# Mutating a minibinder against a Dracunculus medinensis THOC2_N domain-containing protein

Target sequence: MVVSHNAVTDENYPIALNALEKQYGQRENRYNVLLSRLKNIHQIKGDFEAVRQLLTILSQLEAANHDINSEALLMVVEFVLPRGIYSKIIRLKAVDTEWTMTKLRELLENVLYENDMIEAHDHIRRQGHVTSNDEFKPKEPRHSQKSKVDIR

Starting binder: SESSEEKKKREIAQVVFDFRHGYLGNLLKVLRKAEKTDDDDLFEDAKEDFQFKLAQFEQFAVDKKVPQKNINKVVAIKQKGEDLIAKWAAKQ

Predicted complex (target, then binder):
Amino acid sequence: MVVSHNAVTDENYPIALNALEKQYGQRENRYNVLLSRLKNIHQIKGDFEAVRQLLTILSQLEAANHDINSEALLMVVEFVLPRGIYSKIIRLKAVDTEWTMTKLRELLENVLYENDMIEAHDHIRRQGHVTSNDEFKPKEPRHSQKSKVDIR
Amino acid sequence: SESSEEKKKREIAQVVFDFRHGYLGNLLKVLRKAEKTDDDDLFEDAKEDFQFKLAQFEQFAVDKKVPQKNINKVVAIKQKGEDLIAKWAAKQ
């Protein structure tokens, strides 16, 4: 309680009201900052980093007690996704009868999880899974393993 | 009193605004910067993103039956991007 130490009395009631109004304005300013960051997610280099930041922004909105389940915000999230990430989820959207922010967030978390597993596998392969001779050649099309997750 | 139709129109107008000023507008700036600096990789990547965002908008416009006057606002930015892409191709 922002003004609990100064206990609301008849004499300090205008001070307590002003403090509450400042907190409300700060909360709305934070919403606008977070929404602006979300709408500018395309400026982040790397598709998976963009998705991480997008999910972080949604969590920050949620932690600030903003409703993130609106159809309007769902559209914003869909439209800011990198094109490589969007192509992964669009087919699931096309067959889903009830497309929600919860489902989209779960799919994006799975996209990040799959990338983490790919990076962990490639890390193990580079550290010690080169054979005792040169016969083993990983068949990845791209040698930048971050590029399975887009190097942009 | 805001009816369901008025809310839908307001939300459509906001999406159109975001496409014009946030998505396509920013990509047009990147295309111009890439042209000024002769950065082929940046230009080609921004071109693909620009075309992708146009396709997303066009599908949104069909799906939500966006009024033609709102579509016309995006057509102006589409034309600017296509002119810049054509100018770039002619220089190559």

All structures and effects on binding described here are computed estimates, and none has been tested by experiment.

## S4D+D18N+L24V+Q59E

This variant is predicted to weaken binding. Binder Asp18 forms a salt bridge with target Lys39, whereas neutral Asn18 only rests against it. Positions 4 and 24 stay off the interface, and Glu59 just grazes target Ile90. The lost charge pair may matter, but the mutations are not separated and new contacts appear elsewhere. The starting design remains the incumbent, the best design so far.

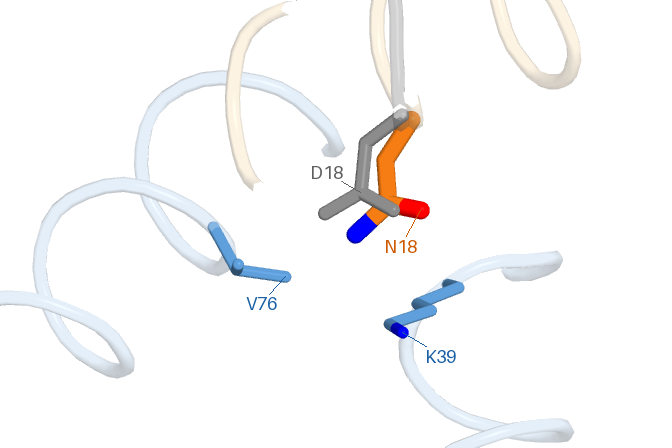
D18N beside target Lys39 and Val76, with the old side chain in gray, the new one in orange and target residues in blue. In every panel, a dashed line is a polar contact in that particular model; the discussion ignores those that don't recur across predictions.

## F57L

Predicted affinity rises, and F57L is carried forward. On the binder's second helix, Phe57 has no steady target contact, but Leu57 meets target Phe79. The binder shifts, bringing its Ile12 against target Ala72 and Met75 while its Asn26 loses a hydrogen bond to target His42. Removing the bulky ring may allow a better seating.

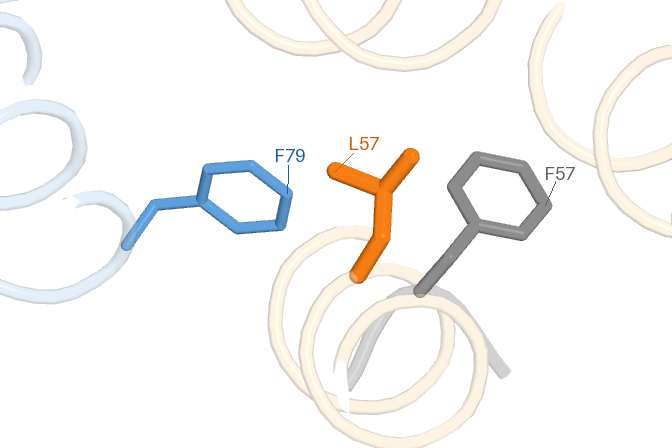
F57L beside target Phe79.

## I12V

The variant outperforms the incumbent in silico and replaces it. In the first helix, Ile12 touches target Ala72 and Met75; the shorter Val12 keeps only Ala72. The pose shifts again, so that binder Val16 covers both residues and binder Phe19 reaches target Leu38. Trimming one carbon seems to let the neighbors settle more favorably, even though binder Asp18 loses its salt bridge.

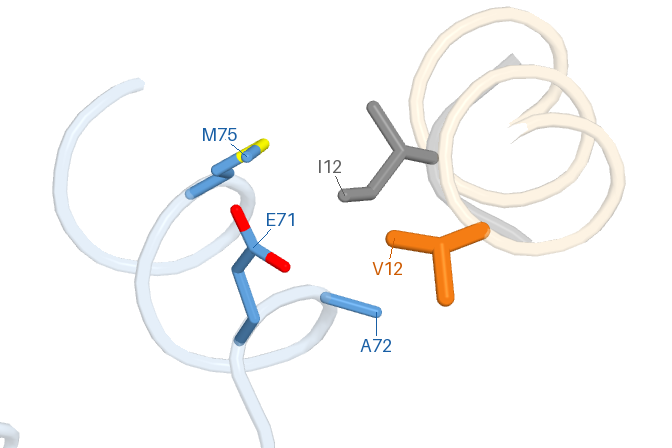
I12V with target Glu71, Ala72 and Met75.

## D40P

This mutation is predicted to be harmless but brings no gain, and it is not kept. Neither Asp40 nor Pro40, in the binder's second helix, holds a target contact. Elsewhere, binder Tyr23 gains a hydrogen bond to the backbone of target His42, while binder Asn26 loses one to target Asn40.

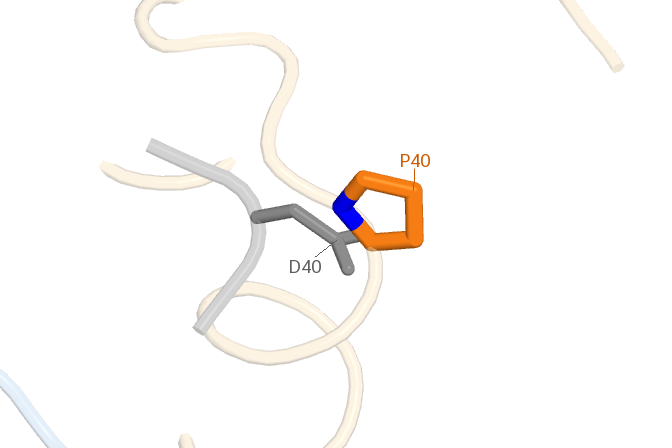
D40P, with no target residue near enough to draw.

## V74I

The result is a poorer predicted binder and is set aside. Position 74, in the third helix, makes no steady target contact with either side chain. Yet the pose moves, and the contacts of binder Val16 with target Ala72 and Met75, and of binder Phe19 with target Leu38, disappear. The added bulk may act indirectly through the helical bundle.

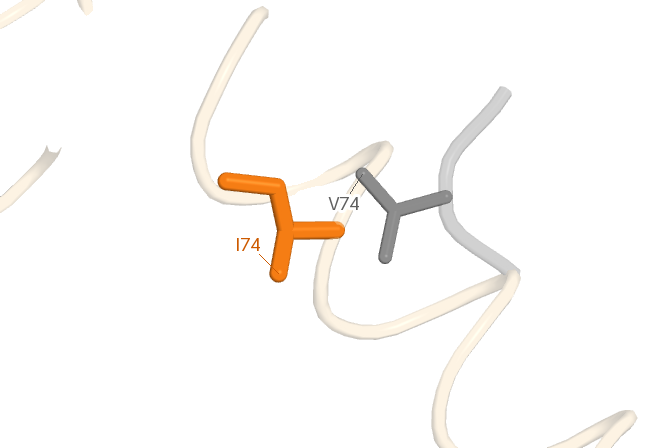
V74I, with no target residue within drawing range.

## F19L

Predicted affinity falls sharply, so Phe19 stays. Its ring, on the binder's first helix, lies against target Leu38, Lys39, Val76 and Val80. With Leu19, the complex can no longer be modeled reliably. Leucine is also hydrophobic, which suggests that this patch needs the size and flat shape of the ring as well as its nonpolar character.

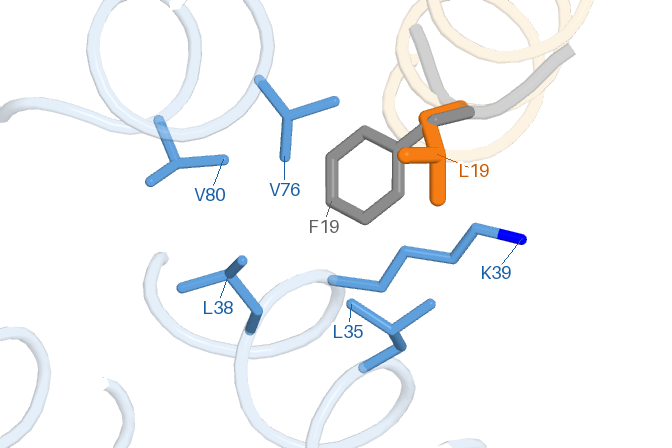
F19L overlaid on the incumbent's pose, with target Leu35, Leu38, Lys39, Val76 and Val80.

## D41E+Q56N+K64R+V75I

This combination is predicted to strengthen binding and becomes the incumbent. Binder Asn56 keeps the contact that Gln56 makes with target Phe79 and adds a hydrogen bond to target Tyr86. Arg64, like Lys64, only skims the target, and binder positions 41 and 75 stay clear of it. Binder Lys53 and Phe60 also gain contacts, with target Val80 and Met75 respectively. The shorter amide may be better placed for hydrogen bonding, but no single mutation can be credited.

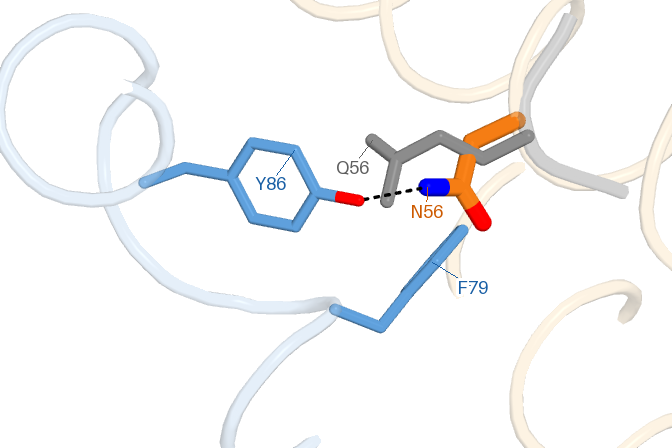
Q56N with target Phe79 and Tyr86.

## D49N

Predicted affinity is essentially unchanged, and the incumbent stands. Binder Asp49 and Asn49 both merely brush target His42, so the negative charge appears dispensable in this pose. Binder Lys53 loses its contact with target Val80 at no evident cost.

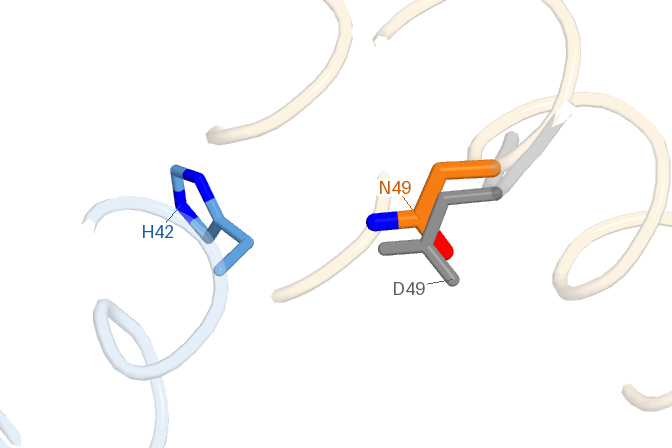
D49N near target His42.

## L57I

The swap is predicted to be harmless, though no improvement, and Leu57 is retained. In the incumbent, this leucine has only a marginal contact with target Phe79, and Ile57 has no steady one. The earlier benefit of F57L may therefore owe more to removing the ring than to any particular leucine contact.

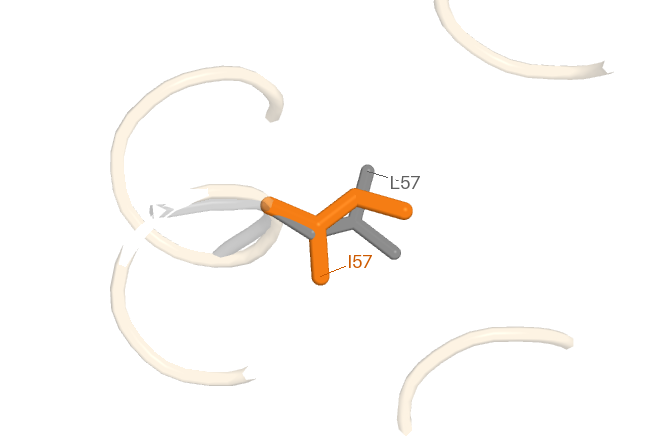
L57I, with no target residue close enough to show.

## V12L+F52L+K53L+F60I

This variant underperforms badly in silico and is dropped. In the incumbent, Val12 touches target Glu71 and Ala72, Phe52 lies against target Arg83 and Tyr86, and Phe60 meets target Met75. Binder Lys53 hydrogen-bonds to the backbone of target Phe79 and Leu81. No dependable pose emerges after the mutations. Losing two rings and a hydrogen-bond donor could explain this, although their shares are unknown.

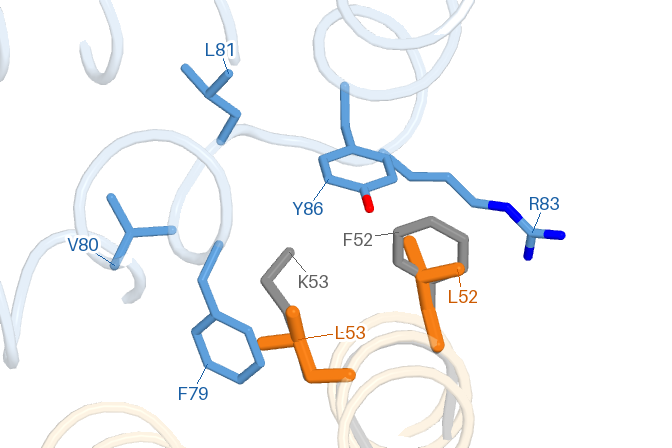
K53L and F52L superimposed on the incumbent's pose, with target Phe79, Val80, Leu81, Arg83 and Tyr86.

## E48I+D49S+F52Y+R64L

These mutations are predicted to be very harmful together and are not adopted. Binder Tyr52 keeps the contact of Phe52 with target Arg83 but loses target Tyr86. The faint contacts of binder Glu48, Asp49 and Arg64 all vanish. The added hydroxyl may fit poorly, or removing two acids near target Arg83 may spoil the electrostatics; this variant cannot distinguish the two.

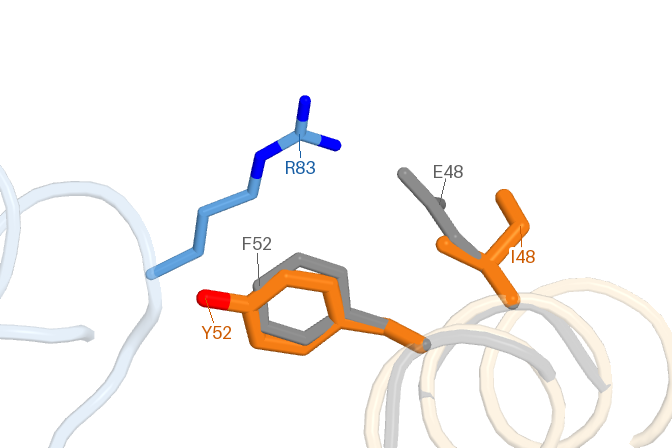
F52Y and E48I near target Arg83, with the old binder laid onto the new pose.

## V12L+F19W+R20Y+L27W

Predicted affinity falls, and the incumbent is unchanged. Much of the first helix's interface survives: Leu12 still meets target Glu71 and Ala72, Tyr20 keeps the hydrogen bond of Arg20 to the target Met75 backbone, and Trp27 still touches target His42. However, Trp19 lacks the contact of Phe19 with target Val80, and binder Asn26 loses its hydrogen bond to target Asn40. The larger side chains may collectively fit less closely.

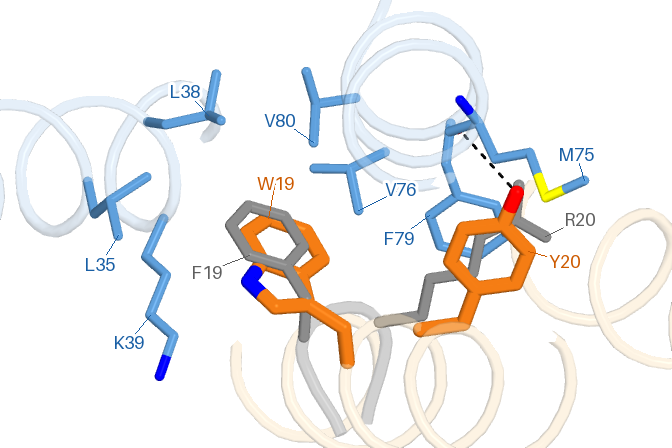
F19W and R20Y with target Leu38, Lys39, Met75, Val76, Phe79 and Val80.

## K53L

This single mutation is predicted to weaken binding greatly, so Lys53 stays. The lysine, on the binder's second helix, lays its carbon chain against target Phe79 and Val80 and hydrogen-bonds to the backbone of Phe79 and the loop residue Leu81. Leu53 keeps only the nonpolar contact with Phe79, and the pose shifts. The site apparently needs a long side chain tipped with a donor for backbone carbonyls.

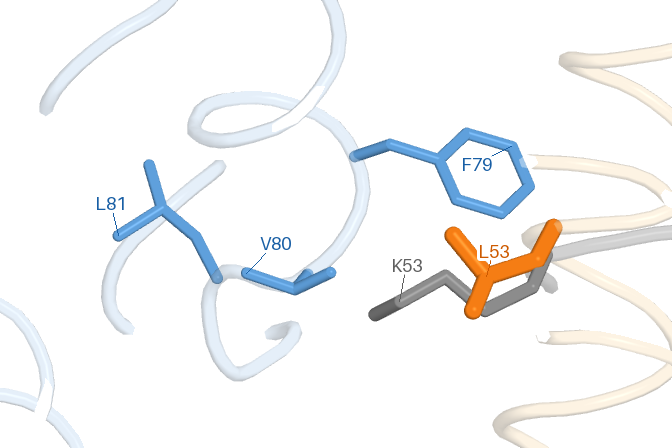
K53L with target Phe79, Val80 and Leu81.

## F19K+N26Y+E48I+F52Y

The variant is a far poorer predicted binder and is discarded. It has no reliable pose to inspect. Lys19 replaces a ring with a positive charge at a largely nonpolar patch beside target Lys39. Tyr26 removes the amide that hydrogen-bonds to target Asn40 and the Lys39 backbone. Given the F19L result, losing Phe19 could suffice, though the changes at 48 and 52 may contribute.

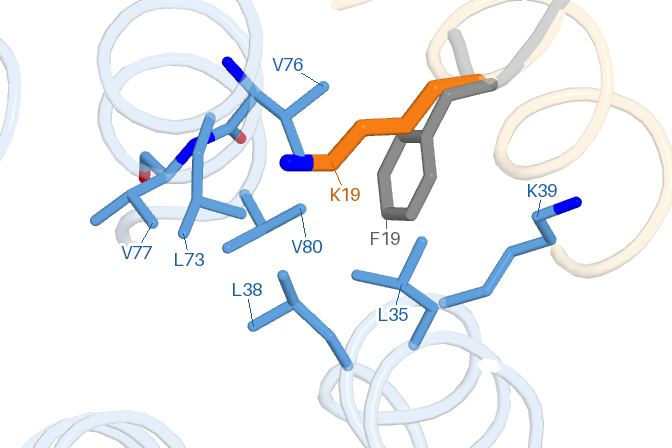
F19K overlaid on the incumbent's pose, among target Leu35, Leu38, Lys39, Val76 and Val80.

## F19H+Y23Q+K53M+R64Y

Predicted affinity falls steeply, and none of these mutations is kept. Binder Tyr23 spans target Lys39, Ile41, His42, Phe79 and Val80, a broad surface that glutamine is unlikely to cover. His19 is smaller and more polar than phenylalanine, and Met53 lacks the lysine's amine. Arg64 has little contact to lose. With no trustworthy pose, these explanations rest on chemistry alone.

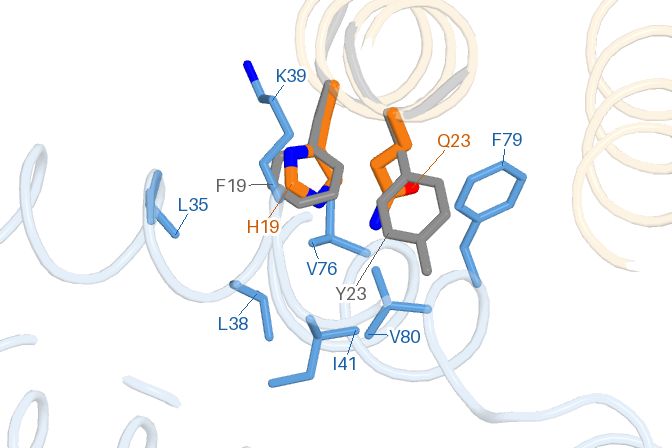
Y23Q and F19H placed on the incumbent's pose, with target Leu38, Lys39, Ile41, Val76, Phe79 and Val80.

## R20V

The variant performs on a par with the incumbent in silico and does not replace it. Binder Val20 keeps the contact of Arg20 with target Phe79 but gives up the hydrogen bond to the target Met75 backbone. That bond seems expendable, a reminder that an interaction visible in a model need not contribute much.

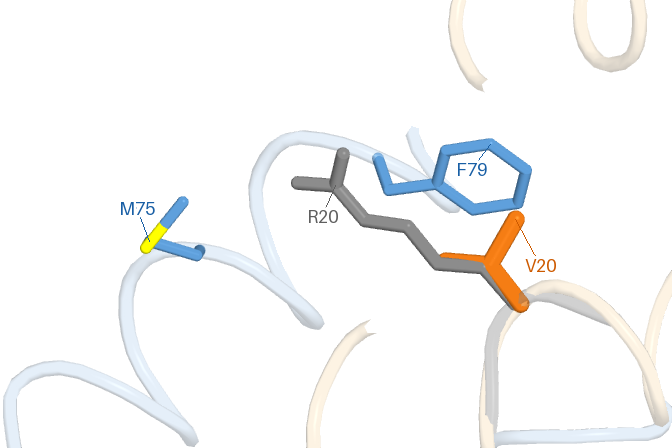
R20V with target Met75 and Phe79.

## F19N+V30A+K53Y+R64N

This set is predicted to be severely harmful and is left behind. No convincing pose is found. Binder Val30 and Arg64 only graze the target, at His42 and at Glu71 and Met75 respectively. The likelier causes are small, polar Asn19 and rigid Tyr53, since both positions are sensitive when mutated alone.

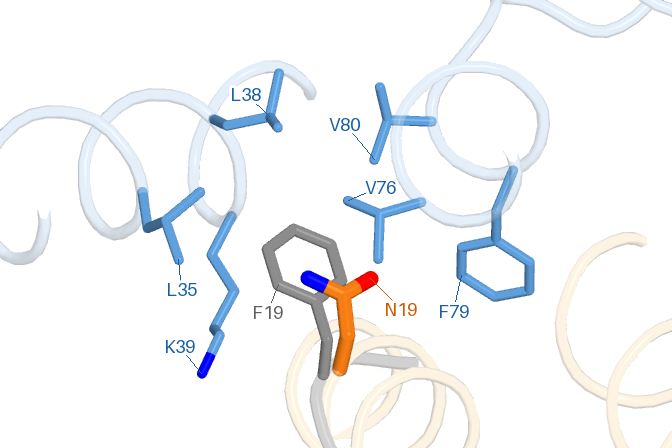
F19N superimposed on the incumbent's pose, with target Leu35, Leu38, Lys39, Val76, Phe79 and Val80.

## What the target wants from a binder

The best design overall carries I12V+D41E+Q56N+F57L+K64R+V75I. It is a far better predicted binder than the starting design, and its interface is modeled with confidence.

Final binder: SESSEEKKKREVAQVVFDFRHGYLGNLLKVLRKAEKTDDDELFEDAKEDFQFKLANLEQFAVDRKVPQKNINKVIAIKQKGEDLIAKWAAKQ

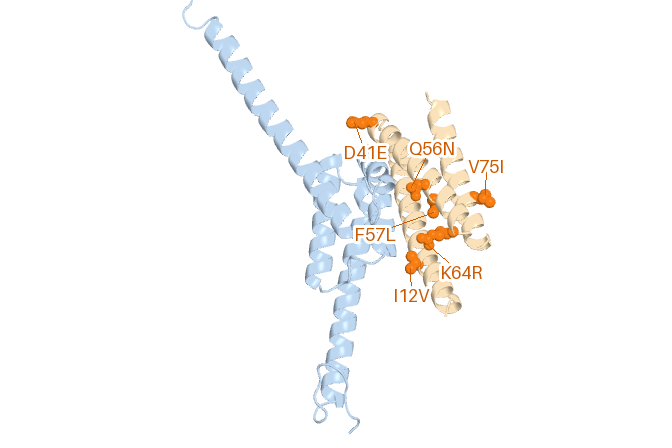
The final complex, with the target in pale blue, the binder in pale orange and side chains that differ from the start as orange spheres.

The predictions most clearly favor two binder residues: Phe19, covering target Leu38, Lys39, Val76 and Val80, and Lys53, reaching the backbone of target Phe79 and Leu81. Around them, the models support aromatic side chains at binder positions 23, 52 and 60, and asparagines at 26 and 56 for hydrogen bonds to target Asn40 and Tyr86. None of these five is mutated alone, so that evidence is weaker.

Compact aliphatic side chains are favored at two other binder positions: valine at 12, facing target Ala72, and leucine or isoleucine at 57. Binder positions 20, 40 and 49 tolerate the single substitutions tried. The predictions argue against replacing the ring at 19, removing the amine at 53, or enlarging several first-helix side chains at once. They also caution against added bulk at binder position 74, which can shift the pose without touching the target.